# Nanobody substitutions against ribonuclease VapC

The target is bacterial ribonuclease VapC.

Target sequence: MTAFVLDVSVTMAWCFEDESTDATWRLLDQLATDTALVPTIWAPEVANVLLVAERRRRLDRAQSRAFTARLLSLPIVVEGATRGHVLRTVLTLGRETGLAAYDAIYLDLAIRHDLPLATLDRSMRAAARKSRTRVLPS

Starting nanobody, numbered sequentially along the chain: QVQLQESGGGLVQAGGSLRLSCAASGSTSSIFWMGWYRQAPGKEREFVAAIIGGSRINYADSVKGRFTISRDNAKNTVYLQMNSLKPEDTAVYYCAVTLRFNLAYGYWGQGTQVTVSS

This is the structural model for those sequences.
Amino acid sequence: MTAFVLDVSVTMAWCFEDESTDATWRLLDQLATDTALVPTIWAPEVANVLLVAERRRRLDRAQSRAFTARLLSLPIVVEGATRGHVLRTVLTLGRETGLAAYDAIYLDLAIRHDLPLATLDRSMRAAARKSRTRVLPS
Amino acid sequence: QVQLQESGGGLVQAGGSLRLSCAASGSTSSIFWMGWYRQAPGKEREFVAAIIGGSRINYADSVKGRFTISRDNAKNTVYLQMNSLKPEDTAVYYCAVTLRFNLAYGYWGQGTQVTVSS
Repeated sequence: MTAFVLDVSVTMAWCFEDESTDATWRLLDQLATDTALVPTIWAPEVANVLLVAERRRRLDRAQSRAFTARLLSLPIVVEGATRGHVLRTVLTLGRETGLAAYDAIYLDLAIRHDLPLATLDRSMRAAARKSRTRVLPS
Repeated sequence: QVQLQESGGGLVQAGGSLRLSCAASGSTSSIFWMGWYRQAPGKEREFVAAIIGGSRINYADSVKGRFTISRDNAKNTVYLQMNSLKPEDTAVYYCAVTLRFNLAYGYWGQGTQVTVSS
């Protein structure tokens, strides 16, 4: 079963103890039995956060390697969109919500699959609620 | 704090089998991920197998069908049954756990040597 669309903000809360809460860890517990759905931009975004964190010495390379290995062992499914869908539907959603295209891609995916959007980002949470899309953590 | 004790390594001929054990003790209620990595001489440590959230099992492609991970919850022990061993499986095998709240951090055992002769 697919549980939710997974944003980078929740993903990275699993990496850094000072960003973790019981609520974000309950989402991770769901992946023991269910799957998460992500757009193709998710992996580059995770990689970029890790590169920035390494540059700032928030993690070392061994910790990044451990995190990525564990993340890749989780049931996270990537779904792409056609360029036509992105340049029409996602673009329109970005205009309506005020979201950047990269964030609107996550909301679009959640809407299309009738799934909750797992995000800590305030603007994404607000946009999801206006679109009648459930937000996690609640 | 979690302590890990590995056992079961040794020398075995190609095609043979070994069973590794890892017993966890201490503050084990926070363990989320428990599994095995291995490190061959001159190579980086690589993932082998894990149990996630107590029920989901993942294997590296190189060991699928040959290795089986299992858990005895009463003993807080995870096992790695290694069948059809190849010389390429020669490595130090490390038990590893990840605690809730930080996937980037966890505990490692001291390692147990597995040597597969041709």

All structures and changes in binding below are computed predictions, not measurements.

## Candidate 1: p.Phe101Gly

The p.Phe101Gly variant versus the parent sequence: predicted to be about equivalent. In the nanobody's CDR3, Phe101 lies against target Ser20, Asp22 and Trp25. Glycine gives up that packing but keeps the backbone hydrogen bond to Ser20, so the ring appears dispensable. The parent sequence stays.

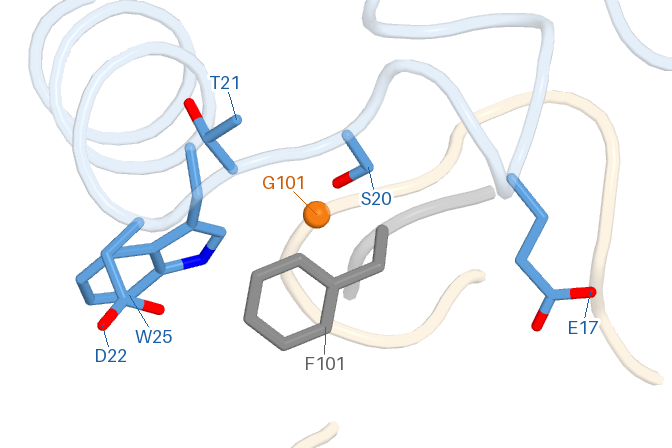
p.Phe101Gly beside target Glu17, Ser20, Asp22 and Trp25, with the old side chain gray, the new residue orange and the target blue. Here and below, any dashes link polar atoms that lie close in one sampled model; the text counts only contacts that most of the models share.

## Candidate 2: p.Leu99Pro and p.Phe101Tyr

Judged against the parent sequence, this variant's predicted hold is neither firmer nor looser. CDR3 position 99 only grazes target Trp25, whether leucine or proline. Tyr101 rests on target Glu17 and Trp25 but lacks the bond to Ser20, while nanobody Phe32 picks up target Leu74. Gains and losses may cancel, and neither substitution is kept.

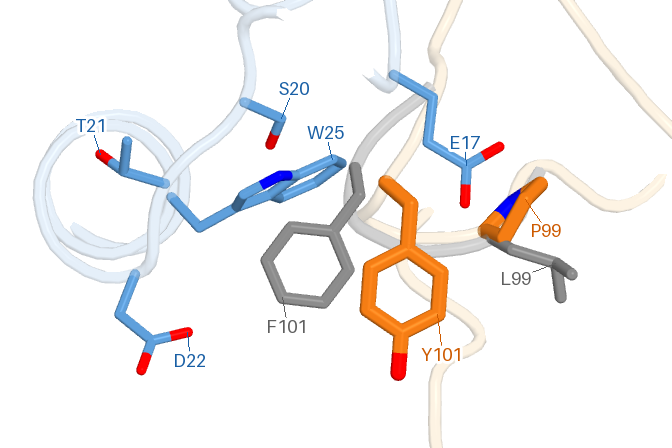
p.Leu99Pro and p.Phe101Tyr near target Glu17, Ser20, Asp22 and Trp25.

## Candidate 3: p.Leu99Met and p.Arg100Asp

The predicted call on this pair: worse. No reliable binding arrangement emerges, so we reason from the parent sequence. There, Leu99 contributes little contact, while Arg100 lies on target Trp25 and forms a salt bridge with Asp29. Aspartate would put a negative charge beside that acidic residue, a plausible cause, though the pair cannot be separated. Both are dropped.

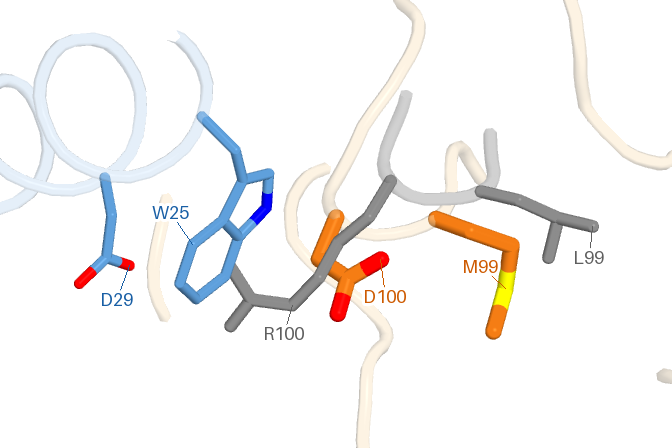
p.Leu99Met and p.Arg100Asp with target Trp25 and Asp29.

## Candidate 4: p.Ile52Pro and p.Arg56Leu

This CDR2 pair versus the parent sequence: predicted to be weaker. The variant cannot be placed with confidence. Originally, Ile52 touches target Leu74, and Arg56 hydrogen-bonds to the backbone of target Leu31, Thr33 and Asp34. A leucine side chain cannot donate those bonds, and proline may distort the loop. Either could be responsible, and neither is retained.

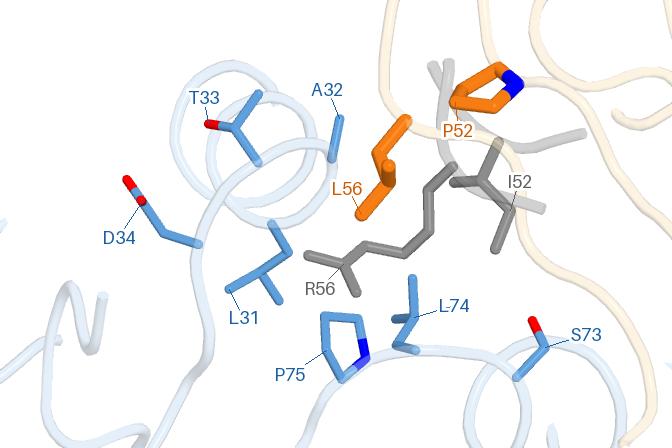
p.Ile52Pro and p.Arg56Leu with target Leu31 to Asp34, Leu74 and Pro75.

## Candidate 5: p.Asn102Ser

With p.Asn102Ser, the modelled hold is about as firm as that of the parent sequence. Asn102 in CDR3 merely brushes target Trp14, Cys15, Glu17 and Trp25. Serine adds a hydrogen bond to the Cys15 backbone, but neighbouring nanobody Phe101 loses its packing on target Trp25. A new bond need not bring a net gain, and asparagine stays.

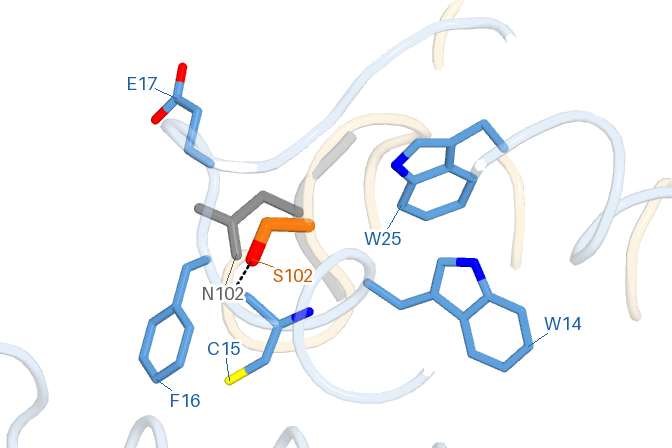
p.Asn102Ser beside target Trp14, Cys15, Glu17 and Trp25.

## Candidate 6: p.Ala96Ile and p.Phe101Lys

The computed verdict on this pair: better. Position 96, at the base of CDR3, scarcely reaches target Arg70 before or after. Lys101 gives up the bond to target Ser20 but lies along Trp25 and forms a salt bridge with Glu17. Several other packing contacts come and go.

Since glycine and tyrosine at 101 brought no gain, charge pairing is an attractive explanation, although Ile96 may contribute. Both substitutions enter the parent sequence.

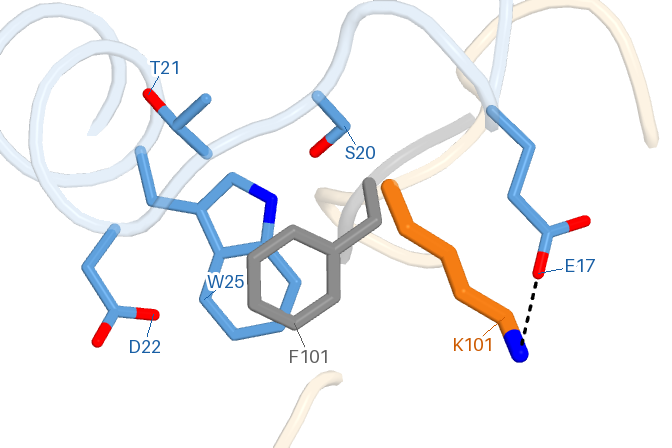
p.Phe101Lys with target Glu17, Ser20, Asp22 and Trp25.

## Candidate 7: p.Phe32Gly and p.Arg56Tyr

This variant versus the new parent sequence: predicted to be far weaker. It has no dependable modelled position. Glycine removes the CDR1 ring that covers target Leu28 and Leu74. Tyrosine is unlikely to reproduce the bonds from Arg56 to the target backbone around Leu31 to Asp34. Both anchors change together, so their shares of the loss are unknown. The pair is discarded.

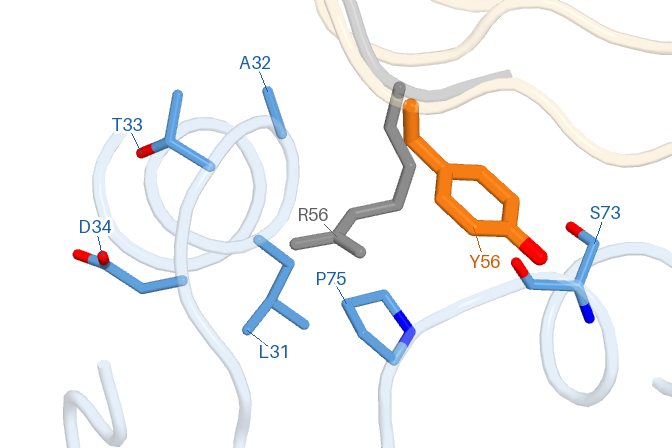
p.Arg56Tyr near target Leu31 to Asp34 and Pro75, with the variant laid onto the earlier design's pose.

## Candidate 8: p.Ser55Trp and p.Leu103Phe

Against the parent sequence, this variant's hold is expected to be looser. In CDR2, Trp55 trades serine's hydrogen bond to the target Ala32 backbone for packing on Ala32 and Thr33. In CDR3, Leu103 nestles among target Trp14, Leu28, Phe67 and Arg70, with a backbone-to-backbone bond to Trp14.

Phe103 reaches target Leu74 and hydrogen-bonds to Arg70 through its backbone, but loses Trp14 altogether. The larger residues seem to fit less well, despite a new salt bridge from nanobody Glu44 to target Arg65. Neither is kept.

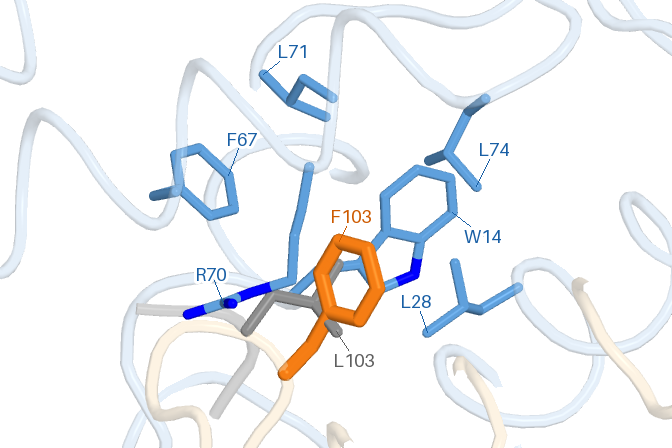
p.Leu103Phe among target Trp14, Leu28, Phe67, Arg70 and Leu74.

## Candidate 9: p.Gly53Leu

The predicted call on p.Gly53Leu: better. Gly53 in CDR2 hardly meets target Ala32, whereas leucine packs against both Ala32 and Asp29. Its side chain probably fills vacant space beside this helix, outweighing the lost contact between nanobody Ile52 and target Ser73. Leu53 joins the parent sequence.

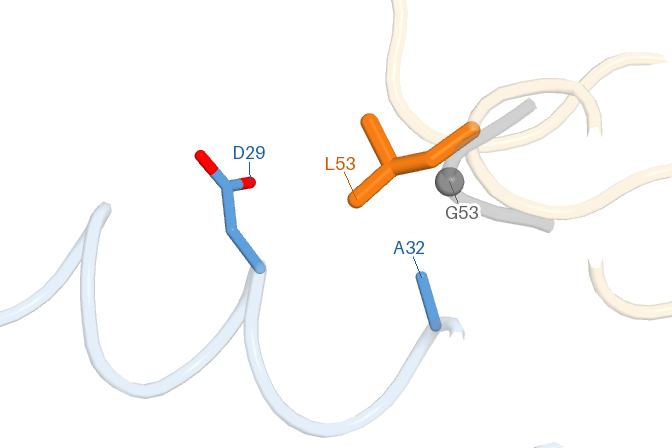
p.Gly53Leu beside target Asp29 and Ala32.

## Candidate 10: p.Leu103Asn

The p.Leu103Asn variant versus the parent sequence: predicted to be far weaker. No convincing complex is obtained. Asparagine is close to leucine in size, but its amide would be poorly satisfied against target Trp14, Leu28 and Phe67. This lone substitution suggests that the site needs a nonpolar side chain. Leu103 stays.

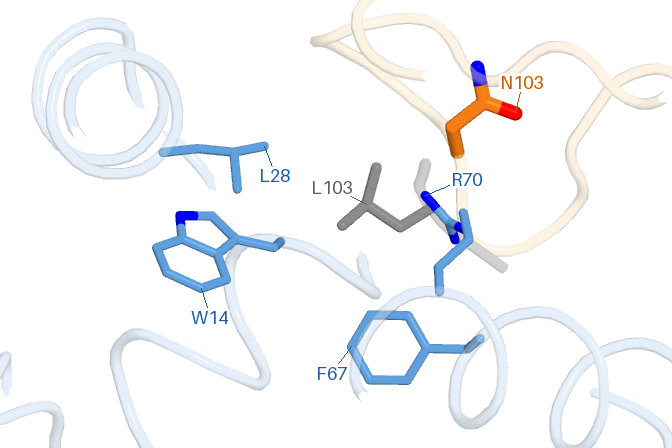
p.Leu103Asn with target Trp14, Leu28, Phe67 and Arg70.

## Candidate 11: p.Asn102Tyr and p.Leu103Thr

Judged against the parent sequence, this variant's predicted hold is much looser. Its placement is uncertain. Threonine is shorter and more polar than leucine and probably fills the same hydrophobic site poorly. Tyrosine may also crowd target Trp14 and Cys15, which Asn102 only skims. Both substitutions are set aside.

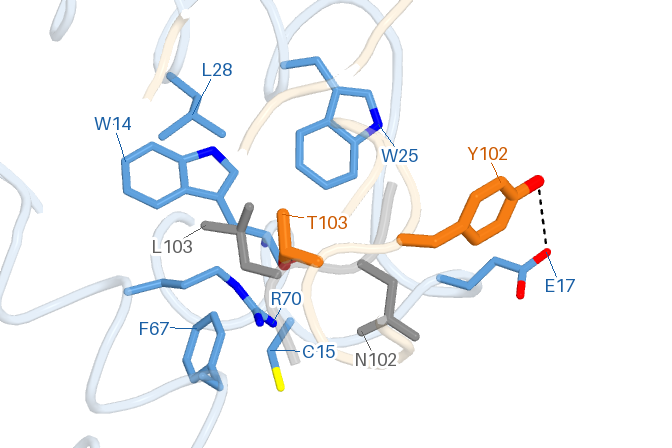
p.Asn102Tyr and p.Leu103Thr with target Trp14, Cys15, Leu28 and Phe67.

## Candidate 12: p.Ser55Asn and p.Ala104Leu

The computed verdict on this pair: far worse. Asn55 loses serine's bond to the target Ala32 backbone. Ala104 in CDR3 touches target Gln63, and leucine extends that contact to Phe67. However, nanobody Leu103 loses its backbone bond to target Trp14, and Lys101 loses its salt bridge to target Glu17. The added bulk may displace CDR3, though Asn55 could share the blame. The parent sequence is unchanged.

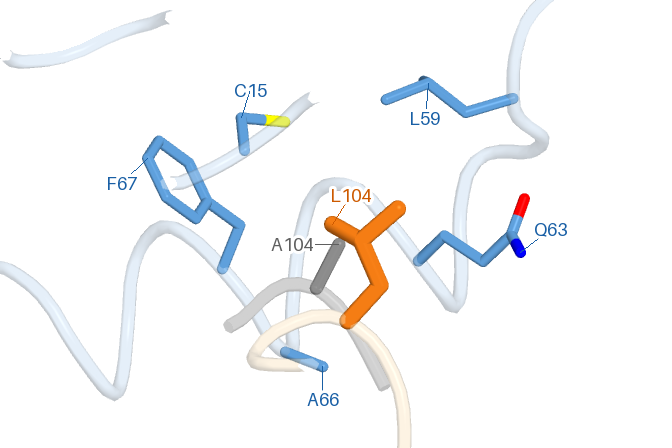
p.Ala104Leu near target Cys15, Gln63 and Phe67.

## Candidate 13: p.Arg100Glu

The p.Arg100Glu variant versus the parent sequence: predicted to be weaker. Arg100 packs along target Trp25, Leu28 and Asp29, pairing with the last by charge. Glutamate loses these contacts and sits near the like-charged target Glu17, whose salt bridge to nanobody Lys101 also disappears. New packing elsewhere does not compensate. As with aspartate earlier, an acid seems ill suited to this acidic surface. Arg100 remains.

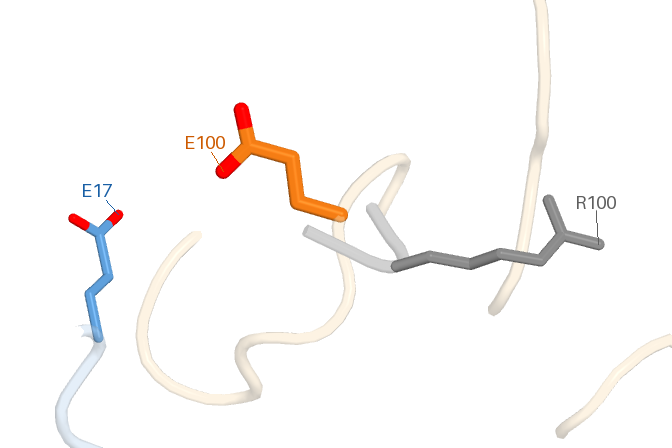
p.Arg100Glu near target Glu17, with the old binder laid onto the new pose.

## Candidate 14: p.Trp33Tyr and p.Gly106Thr

Compared with the parent sequence, this variant's predicted hold is much firmer. Trp33 in CDR1 lies on target Arg70 and hydrogen-bonds to Ser73. Tyrosine keeps the packing and bonds to Arg70 instead, while nanobody Thr98 loses its own bond to that arginine. Thr106 in CDR3 only brushes target Ala66 and Arg70, and nanobody Ile52 regains target Ser73.

Tyrosine may suit Arg70 better, but these modest changes do not fully explain so large a gain, and neither substitution is tested alone. Both are carried forward.

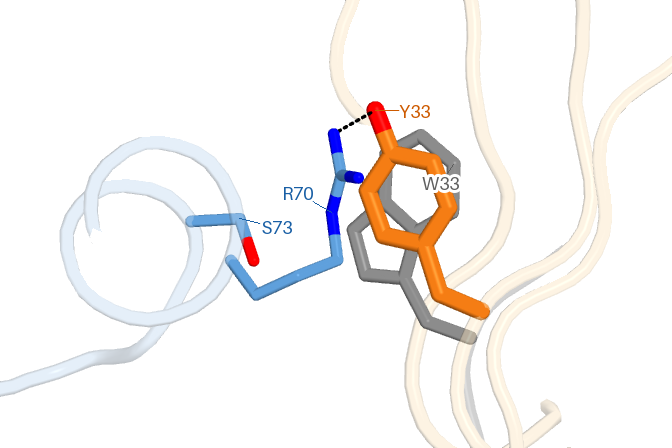
p.Trp33Tyr with target Arg70 and Ser73.

## Candidate 15: p.Phe32Thr and p.Tyr33Lys

The predicted call on this CDR1 pair: far worse. The variant finds no trustworthy position on the target. Threonine would struggle to span target Leu28, Arg70 and Leu74 as Phe32 does. Lysine replaces the ring and hydroxyl of Tyr33 with a positive charge that could repel Arg70. Either change may matter, and the parent sequence stands.

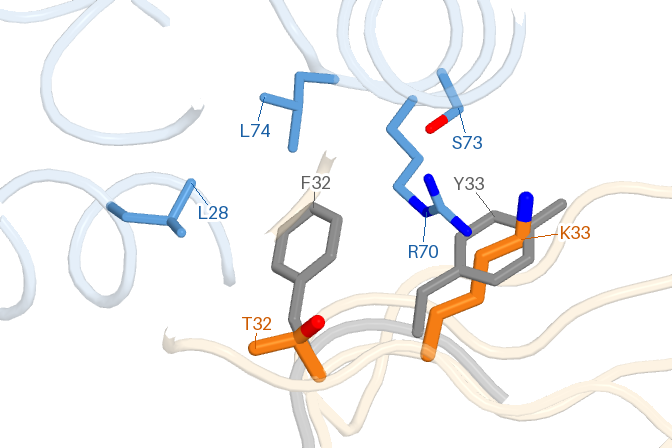
p.Phe32Thr and p.Tyr33Lys with target Leu28, Arg70, Ser73 and Leu74.

## The resulting design

Candidate 14 is the best overall, carrying p.Trp33Tyr, p.Gly53Leu, p.Ala96Ile, p.Phe101Lys and p.Gly106Thr. Its interface is modelled with confidence, and its predicted binding is far better than that of the starting nanobody.

Final sequence: QVQLQESGGGLVQAGGSLRLSCAASGSTSSIFYMGWYRQAPGKEREFVAAIILGSRINYADSVKGRFTISRDNAKNTVYLQMNSLKPEDTAVYYCIVTLRKNLAYTYWGQGTQVTVSS

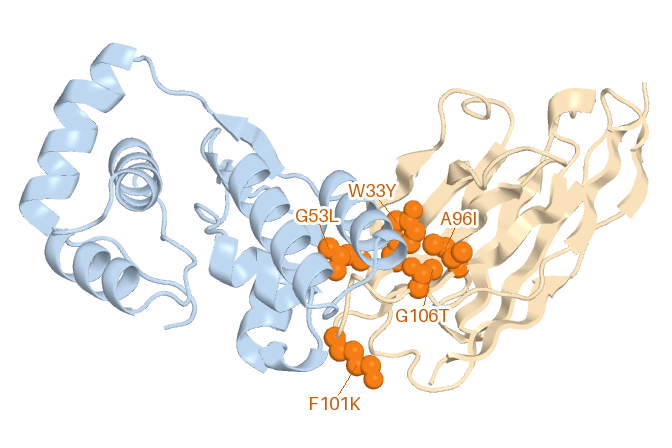
The final complex, with the target pale blue, the nanobody pale orange and side chains that differ from the start as orange spheres.

## What VapC wants from a binder

The predictions favor a hydrophobic core: nanobody Leu103 among target Trp14, Leu28 and Phe67, with its backbone bonded to Trp14, and nanobody Phe32 across target Leu28 and Leu74. Beside it, they favor positive side chains at 100 and 101, facing target Asp29 and Glu17. Target Arg70 is well served by nanobody Tyr33, which offers both a ring and a hydrogen bond.

In CDR2, the favored arrangement is Leu53 against target Ala32, with Ser55 and Arg56 bonding to the nearby target backbone.

The predictions argue most directly against an acid at 100 or a polar residue at 103. Evidence from paired substitutions also cautions against removing the rings at 32 and 33, replacing Ser55 or Arg56, and enlarging 103 or 104, where extra packing comes with the loss of the backbone bond to target Trp14.